Designing a minibinder against protein YffB

This site on protein YffB poses a problem of polar chemistry. Its loops and helices present arginines, lysines, threonines and exposed backbone, with little hydrophobic surface, so a binder must compensate for the water it displaces. Every structure and binding outcome here comes from prediction; none is measured.

Target sequence: MLLTVFGIPNCDTVKKARRWLDERGVAYRFHDVRKDGLDAARLQGWIDAVGWEKLLNKAGTTFRKLPEAQKEGLDAAAAKALMLEQPAMIRRPVVEAGGEISVGFSAADWQARFAA

Starting binder, a helical miniprotein of 82 residues: GNSLATLRRLRAEFIPGLRELIRDLLARHRRDPSITLDDFIINADDLADEFFRAYGITEAEQVMFVPPPDNAVAEYDRLRHQ

A model of the two together, with the target as the first chain:
């Protein structure tokens, strides 16, 4: 099963998640969404699987600095555009595991899913 | 939502935690200059996201958690201009 971890390498949560995989010898590919970009079709696939509200980080300054009109009444298309333009607003990590998409790191959740 | 008293208590926990993160990231930058202010911002954004979700802090309530300007940005700016 191919495991791909999407994120930003200096993000502490991403480092924690990668260390968790490394300690268990779980093979994965890492994709840096800020340095290498993110394909719009791939992001649409994530939105289809888990919903834009699970993906978009509205809590941080990157989102909060946006013009108020952009922050009110968001829908999937507007959220997708924001995340493509500024991948830092995508919650991290996003993991593709076979056909499954997950968002965020939880040692308990990952234990159940990956540490058979 | 949360009561004002609860929000004030949570803010009092959040602001020092954010400042510790800032100090830690500056120390990491000194050891590894590839860590930039942009990396600080993403980690601060993630800290806020995790905290607000954990305590059920609504979007309307989150305005109370904007930290006052601090030395981290100024220190980072000085370092990159030396």
């Amino acid at each position: 099963m191919l495991l791909t971890v999407f994120g930003i390498p200096n993000c502490d949560t991403v480092k924690k998640a990668r260390r968790w995989l490394d300690e268990r010898g779980v093979a994965y590919r890492f994709h840096d969404v800020r340095k290498d970009g993110l394909d719009a079709a791939r992001l649409q696939g994530w939105i289809d699987a888990v919903g834009w509200e699970k993906l978009l980080n509205k809590a941080g300054t990157t989102f909060r600095k946006l013009p108020e009109a952009q922050k009110e009444g968001l829908d999937a298309a507007a959220a997708k555009a924001l995340m493509l333009e500024q991948p830092a607003m995508i919650r991290r990590p996003v993991v593709e595991a076979g056909g499954e998409i997950s968002v965020g790191f939880s040692a308990a959740d990952w234990q159940a899913r990956f540490a058979a | 939502g949360n009561s004002l008293a609860t929000l004030r208590r949570l803010r009092a926990e959040f602001i020092p935690g954010l400042r510790e993160l800032i100090r830690d990231l500056l120390a990491r930058h000194r050891r590894d200059p590839s860590i930039t202010l942009d990396d600080f911002i993403i980690n601060a954004d993630d800290l806020a996201d995790e905290f607000f979700r954990a305590y059920g802090i609504t979007e309307a309530e989150q305005v109370m958690f904007v930290p006052p300007p601090d030395n981290a940005v100024a220190e980072y700016d000085r370092l990159r201009h030396q």

Each round mutates the working design, the best so far, and is compared with it. Target residues are always labelled as such; all others belong to the binder.

1. Is binding to the target enhanced by V66F? Result: Yes, predicted binding is enhanced. Both valine and phenylalanine at this helix 3 position only graze target R64, so the contacts do not explain the gain. V66F enters the working design.

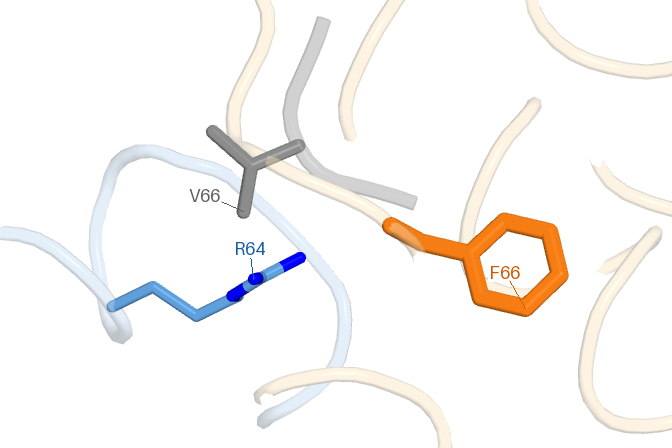
V66F near target R64, with the old binder laid onto the new pose; old side chains are gray, new ones orange and target residues blue. Dashes in these pictures mark polar contacts in a single prediction; a bond that most other predictions lack is treated as absent in the text.

2. Is D39L likely to gain or lose affinity? Result: It is predicted to lose a great deal. In helix 2, D39 rests against target N10, hydrogen-bonds to it and forms a salt bridge with target R34. Leucine can make neither polar interaction, which may be why the variant cannot be placed reliably on the target. D39 stays.

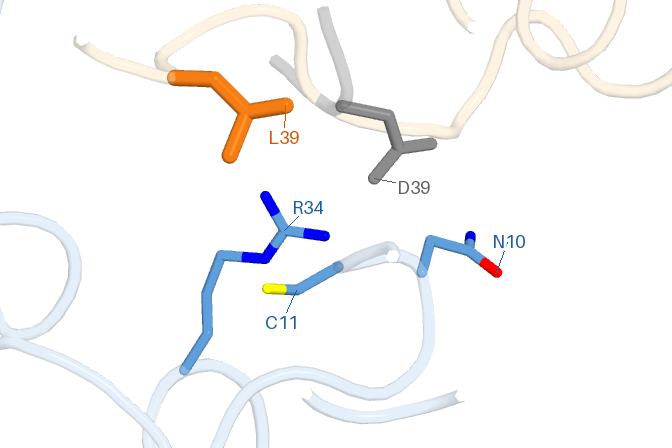
D39L laid onto the earlier design's pose, beside target N10, C11 and R34.

3. Does the variant with D39W and D49E gain or lose affinity? Result: It loses predicted affinity. Tryptophan hydrogen-bonds to the backbone of target N10 but gives up the salt bridge to target R34, which D38 takes over. Further along helix 2, E49 preserves the contacts with target N57 and R91. Position 39 is thus the likelier cause, though it is not isolated. Neither mutation is kept.

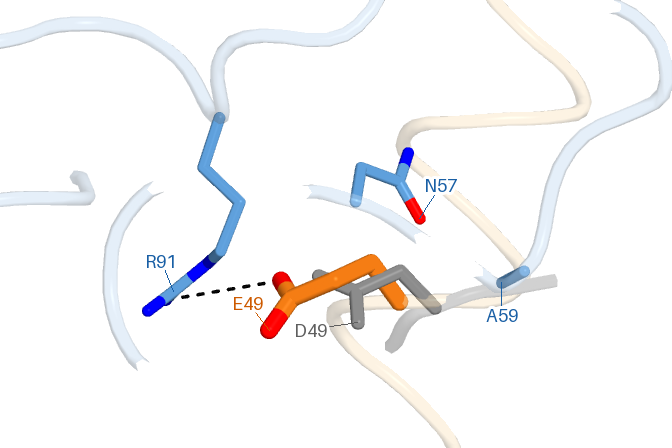
D49E with target N57, A59 and R91.

4. Do D39Y and I41L make a better or a worse binder? Result: A worse binder, by prediction. Tyrosine lies against target N10 and hydrogen-bonds to target D12, but loses aspartate's bonds to target N10 and R34. Residue 41 merely shifts a faint contact from target T62 to T61. D38 again pairs with target R34, apparently without making up the loss. Both mutations are dropped.

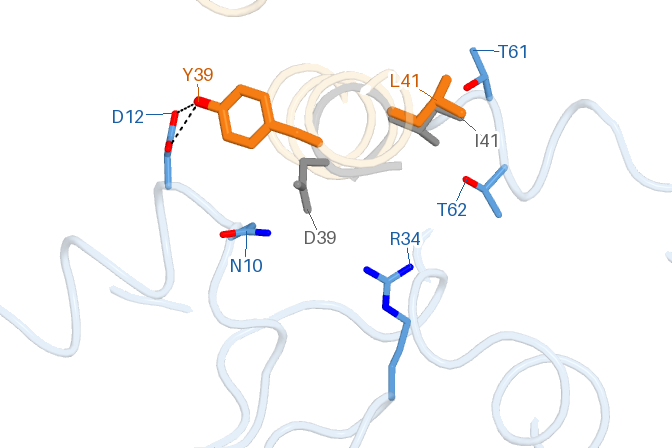
D39Y and I41L with target N10, D12, R34, T61 and T62.

5. Would you expect D38E and I42V to help the binder engage? Result: Yes, they are expected to help. In helix 2, the longer glutamate forms a salt bridge with target R34, which D38 hardly reaches. Valine keeps isoleucine's contact with target I8, exchanges target C11 for A88 and R92, and hydrogen-bonds to that arginine through its backbone. Either mutation could be responsible, and both are carried forward.

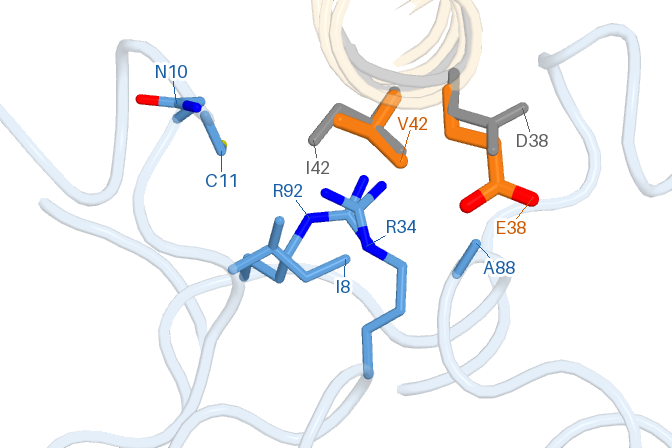
I42V and D38E with target I8, C11, R34, A88 and R92.

6. Do E38L and F52Y reduce affinity? Result: Yes, predicted affinity falls sharply. Leucine touches target R34 but cannot pair with its charge, while tyrosine, in helix 2, meets target A59 as phenylalanine does. The missing salt bridge is a plausible cause, although a backbone hydrogen bond from F66 to target R64 also goes. The working design stands.

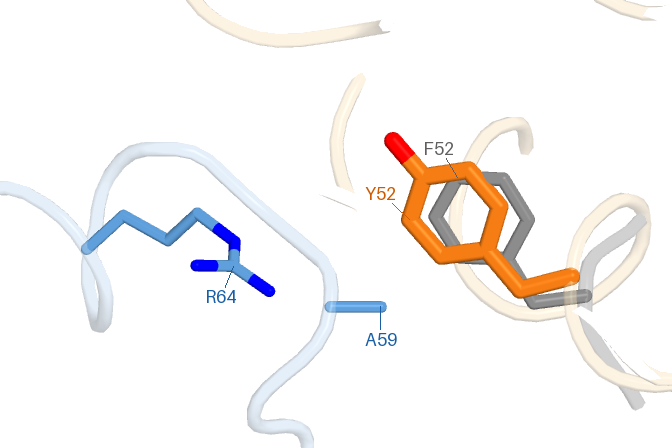
F52Y with target A59 and R64.

7. Is binding enhanced by A48S and E59Q? Result: No, modelled binding is diminished. Serine retains alanine's contact with target A59. In helix 3, glutamine replaces the salt bridge to target K58 with packing and a hydrogen bond to its backbone, perhaps a poor trade beside a positive charge. Other helix 3 contacts with target T61 and R64 also disappear. Neither mutation is kept.

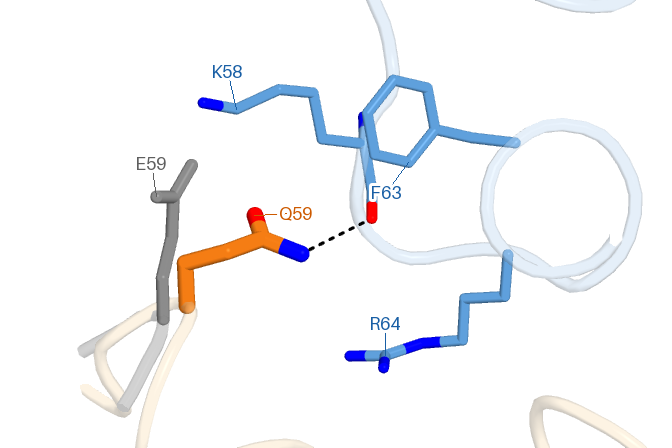
E59Q with target K58, F63 and R64.

8. Is the variant with N2H and P69L likely to gain or lose affinity? Result: A gain is predicted. Residue 2, in a loop, has no lasting target contact in either form. In helix 3, proline sits against target T61, whereas leucine brushes target A59, T61 and R64. Contacts elsewhere come and go, with D45 gaining a hydrogen bond to target T61. Removing proline may let the helix settle differently, but neither mutation is tested alone. Both are adopted.

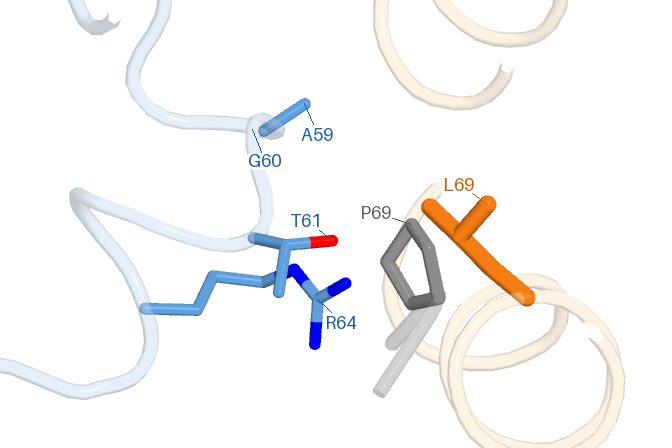
P69L with target A59, G60, T61 and R64.

9. Does the variant with L47K and A60R gain or lose affinity? Result: It loses heavily in the prediction. Neither position, in helices 2 and 3 respectively, touches the target consistently before or after. Elsewhere, contacts with target N10, C11 and T61 are lost. The effect appears indirect, and the contacts do not reveal its source. The pair is discarded.

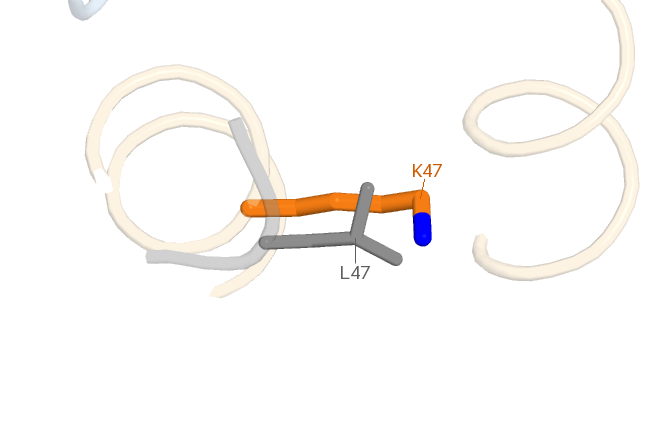
L47K, with no target residue near enough to draw.

10. Do N43E and Q62K make a better or a worse binder? Result: A much worse one is predicted. In helix 2, N43 hydrogen-bonds to the backbone of target N10 and D12; glutamate, lacking the amide's hydrogen-bond donor, only skims that region. In helix 3, K62 presses closer to target A59 than glutamine does but brings positive charge near target R91. Either could hurt, and neither is kept.

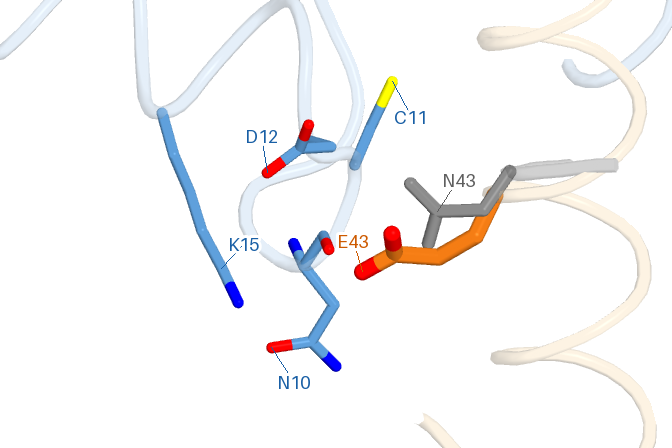
N43E with target N10, C11, D12 and K15.

11. Would you expect F66W and V73Y to help engagement? Result: No, computed engagement seems unaffected. Tryptophan keeps phenylalanine's contact with target R64 but not with target A59, and tyrosine loses valine's faint touch on target T61. Extra bulk on helix 3 seems to offer no net benefit, so the working design stands.

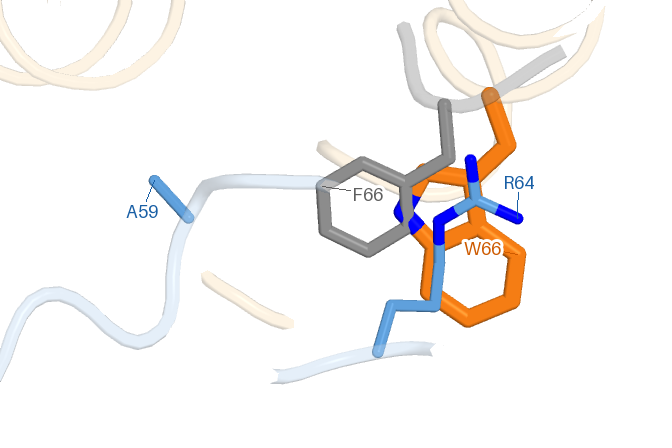
F66W with target A59 and R64.

12. Do H29L and L47K reduce affinity? Result: No, predicted affinity increases. Neither residue 29, in helix 1, nor residue 47 has a steady target contact before or after. The salt bridge from E38 to target R34, which has lapsed in the working design, returns, while I35 leaves target N10. Since L47K also appears in round 9, the opposite outcomes probably reflect its partners, though direct contacts explain neither. Both mutations are carried forward.

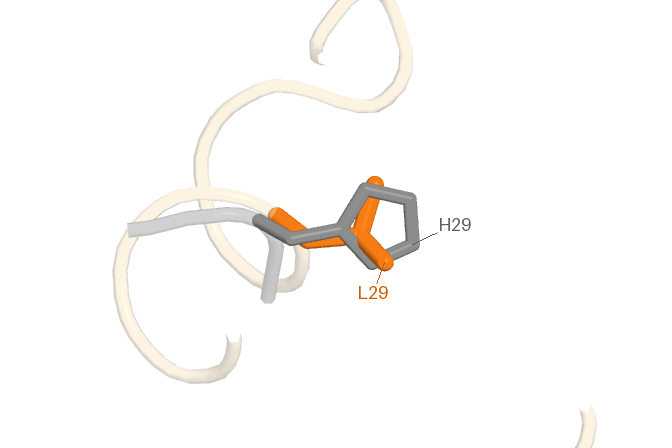
H29L, with no target residue near enough to draw.

13. Is binding enhanced by E38K? Result: No, predicted binding is diminished. Reversing the charge leaves only a glancing contact with target R34 in place of a salt bridge, and V42 loses its backbone hydrogen bond to target R92. This single mutation supports the inference that position 38 prefers an acid. E38 stays.

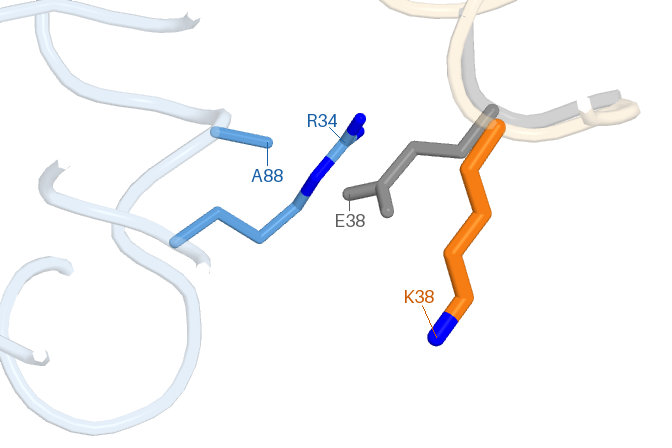
E38K with target R34 and A88.

14. Is the variant with R28Y and D39E likely to gain or lose affinity? Result: A loss is predicted. In helix 1, tyrosine removes an unfavorable approach to target K15 but also the salt bridge to target D12. E39 still pairs with target R34 yet lets go of target N10, suggesting that length matters here as well as charge. The two effects cannot be separated, and both mutations are dropped.

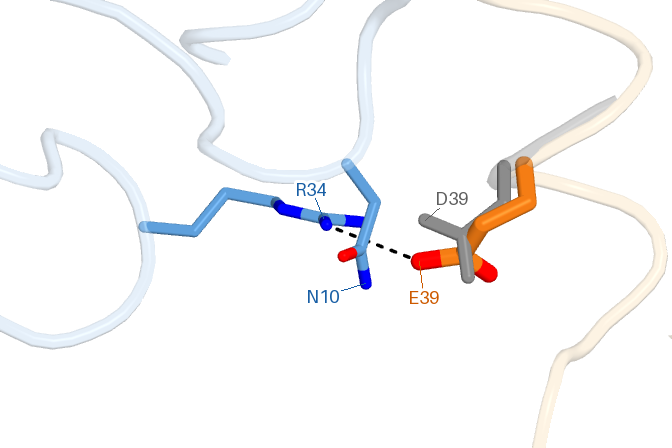
D39E with target N10 and R34.

15. Does the variant with D45T and F66M gain or lose affinity? Result: It loses modelled affinity. In helix 2, D45 hydrogen-bonds to both the backbone and side chain of target T61; threonine retains only the contact with target G60. Methionine stays against target R64 but loses phenylalanine's contact with target A59. Both losses may contribute, and the working design stands.

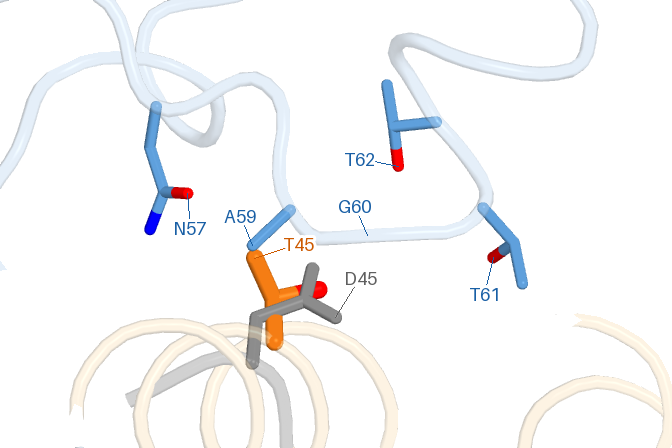
D45T with target N57, A59, G60, T61 and T62.

16. Do D24Y and D45N make a better or a worse binder? Result: A worse binder is expected. Unlike D24, tyrosine reaches from helix 1 to hydrogen-bond with target D12. Asparagine preserves the bonds to target T61 and adds target T62. However, the salt bridges from R28 to target D12 and from E38 to target R34 vanish. Those losses, or the removal of negative charge, may outweigh the new bonds. Neither mutation is kept.

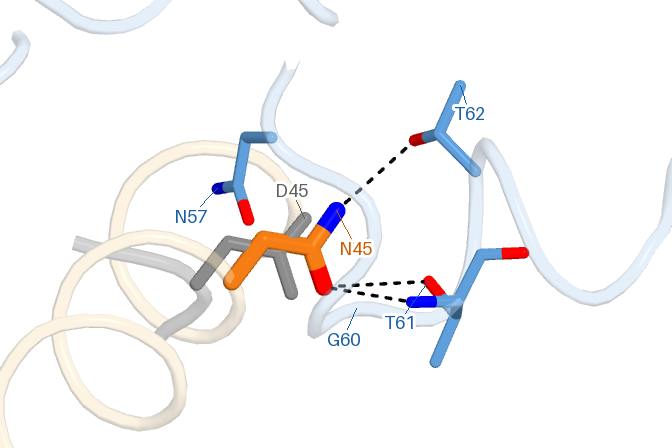
D45N with target N57, G60, T61 and T62.

17. Would you expect L21A and I41A to help engagement? Result: No, they are expected to hinder it. In helix 1, A21 loses leucine's slight contact with target D12, and A41 scarcely reaches target T61, against which isoleucine nestles. Smaller side chains may loosen the interface or the binder's own fold. Both mutations are discarded.

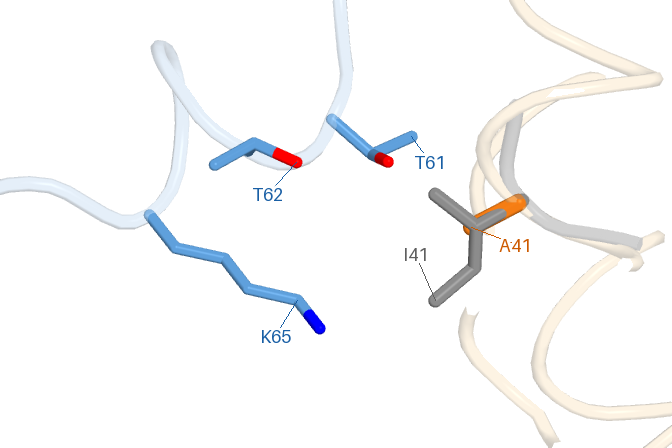
I41A with target T61, T62 and K65.

18. Does E59N reduce affinity? Result: Yes, computed affinity drops greatly. The shorter, neutral asparagine cannot form the salt bridge to target K58 and hardly meets it. The binder shifts, gaining hydrogen bonds at D45 but losing contacts at E38, I41 and V42. This suggests that the charge pair helps hold the whole binder in position. E59 stays.

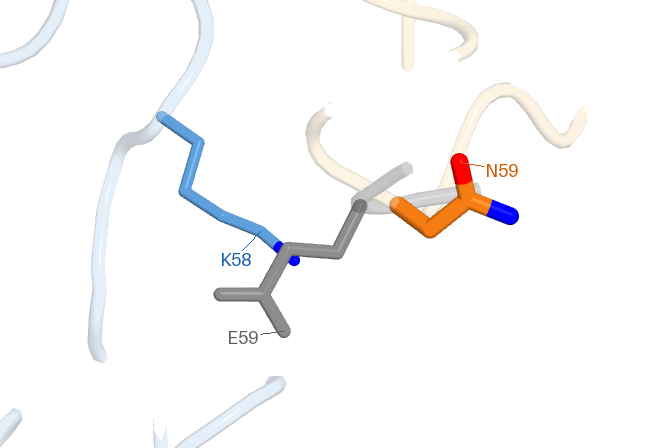
E59N near target K58, with the old binder laid onto the new pose.

19. Is binding enhanced by D49H and E59L? Result: No, predicted binding is greatly diminished. Histidine only grazes target R91, and leucine lies against target K58 and A59, so each mutation removes a salt bridge. Packing appears unable to replace charge pairing here, although each mutation's share is unknown. Neither is kept.

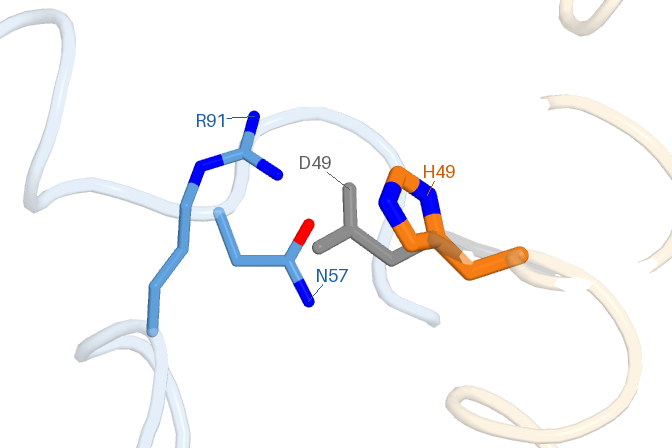
D49H with target N57 and R91.

The best design overall is the working design from round 12, carrying N2H, H29L, D38E, I42V, L47K, V66F and P69L. It is predicted to bind far better than the start, and its interface is modelled with confidence.

Final sequence: GHSLATLRRLRAEFIPGLRELIRDLLARLRRDPSITLEDFIVNADDKADEFFRAYGITEAEQVMFFPPLDNAVAEYDRLRHQ

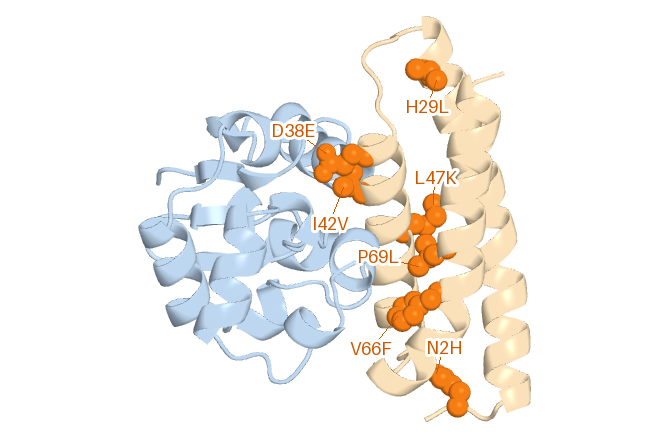
The whole final complex, with the target pale blue, the binder pale orange and side chains that differ from the start as orange spheres.

For this target, the predictions favor acids placed to meet its positive charges: E38 and D39 at target R34, D46 at target R92, D49 at target R91 and E59 at target K58. Single mutations support positions 38, 39 and 59 most directly. The roles of D46, and of D70 paired with target R64, rest on modelled contacts alone. Length appears to count too, with glutamate preferred at 38 and aspartate at 39, where it also bonds to target N10.

Helix 2 carries most of the interface. Evidence from paired mutations favors an amide at 43 for the backbone of target N10 and D12, aspartate at 45 for target T61, and branched hydrophobic side chains at 41 and 42. On helix 3, phenylalanine at 66 suits target A59 and R64. The predictions argue against neutralizing or reversing the interface acids, trading their salt bridges for hydrophobic contact, or adding positive charge beside target R91.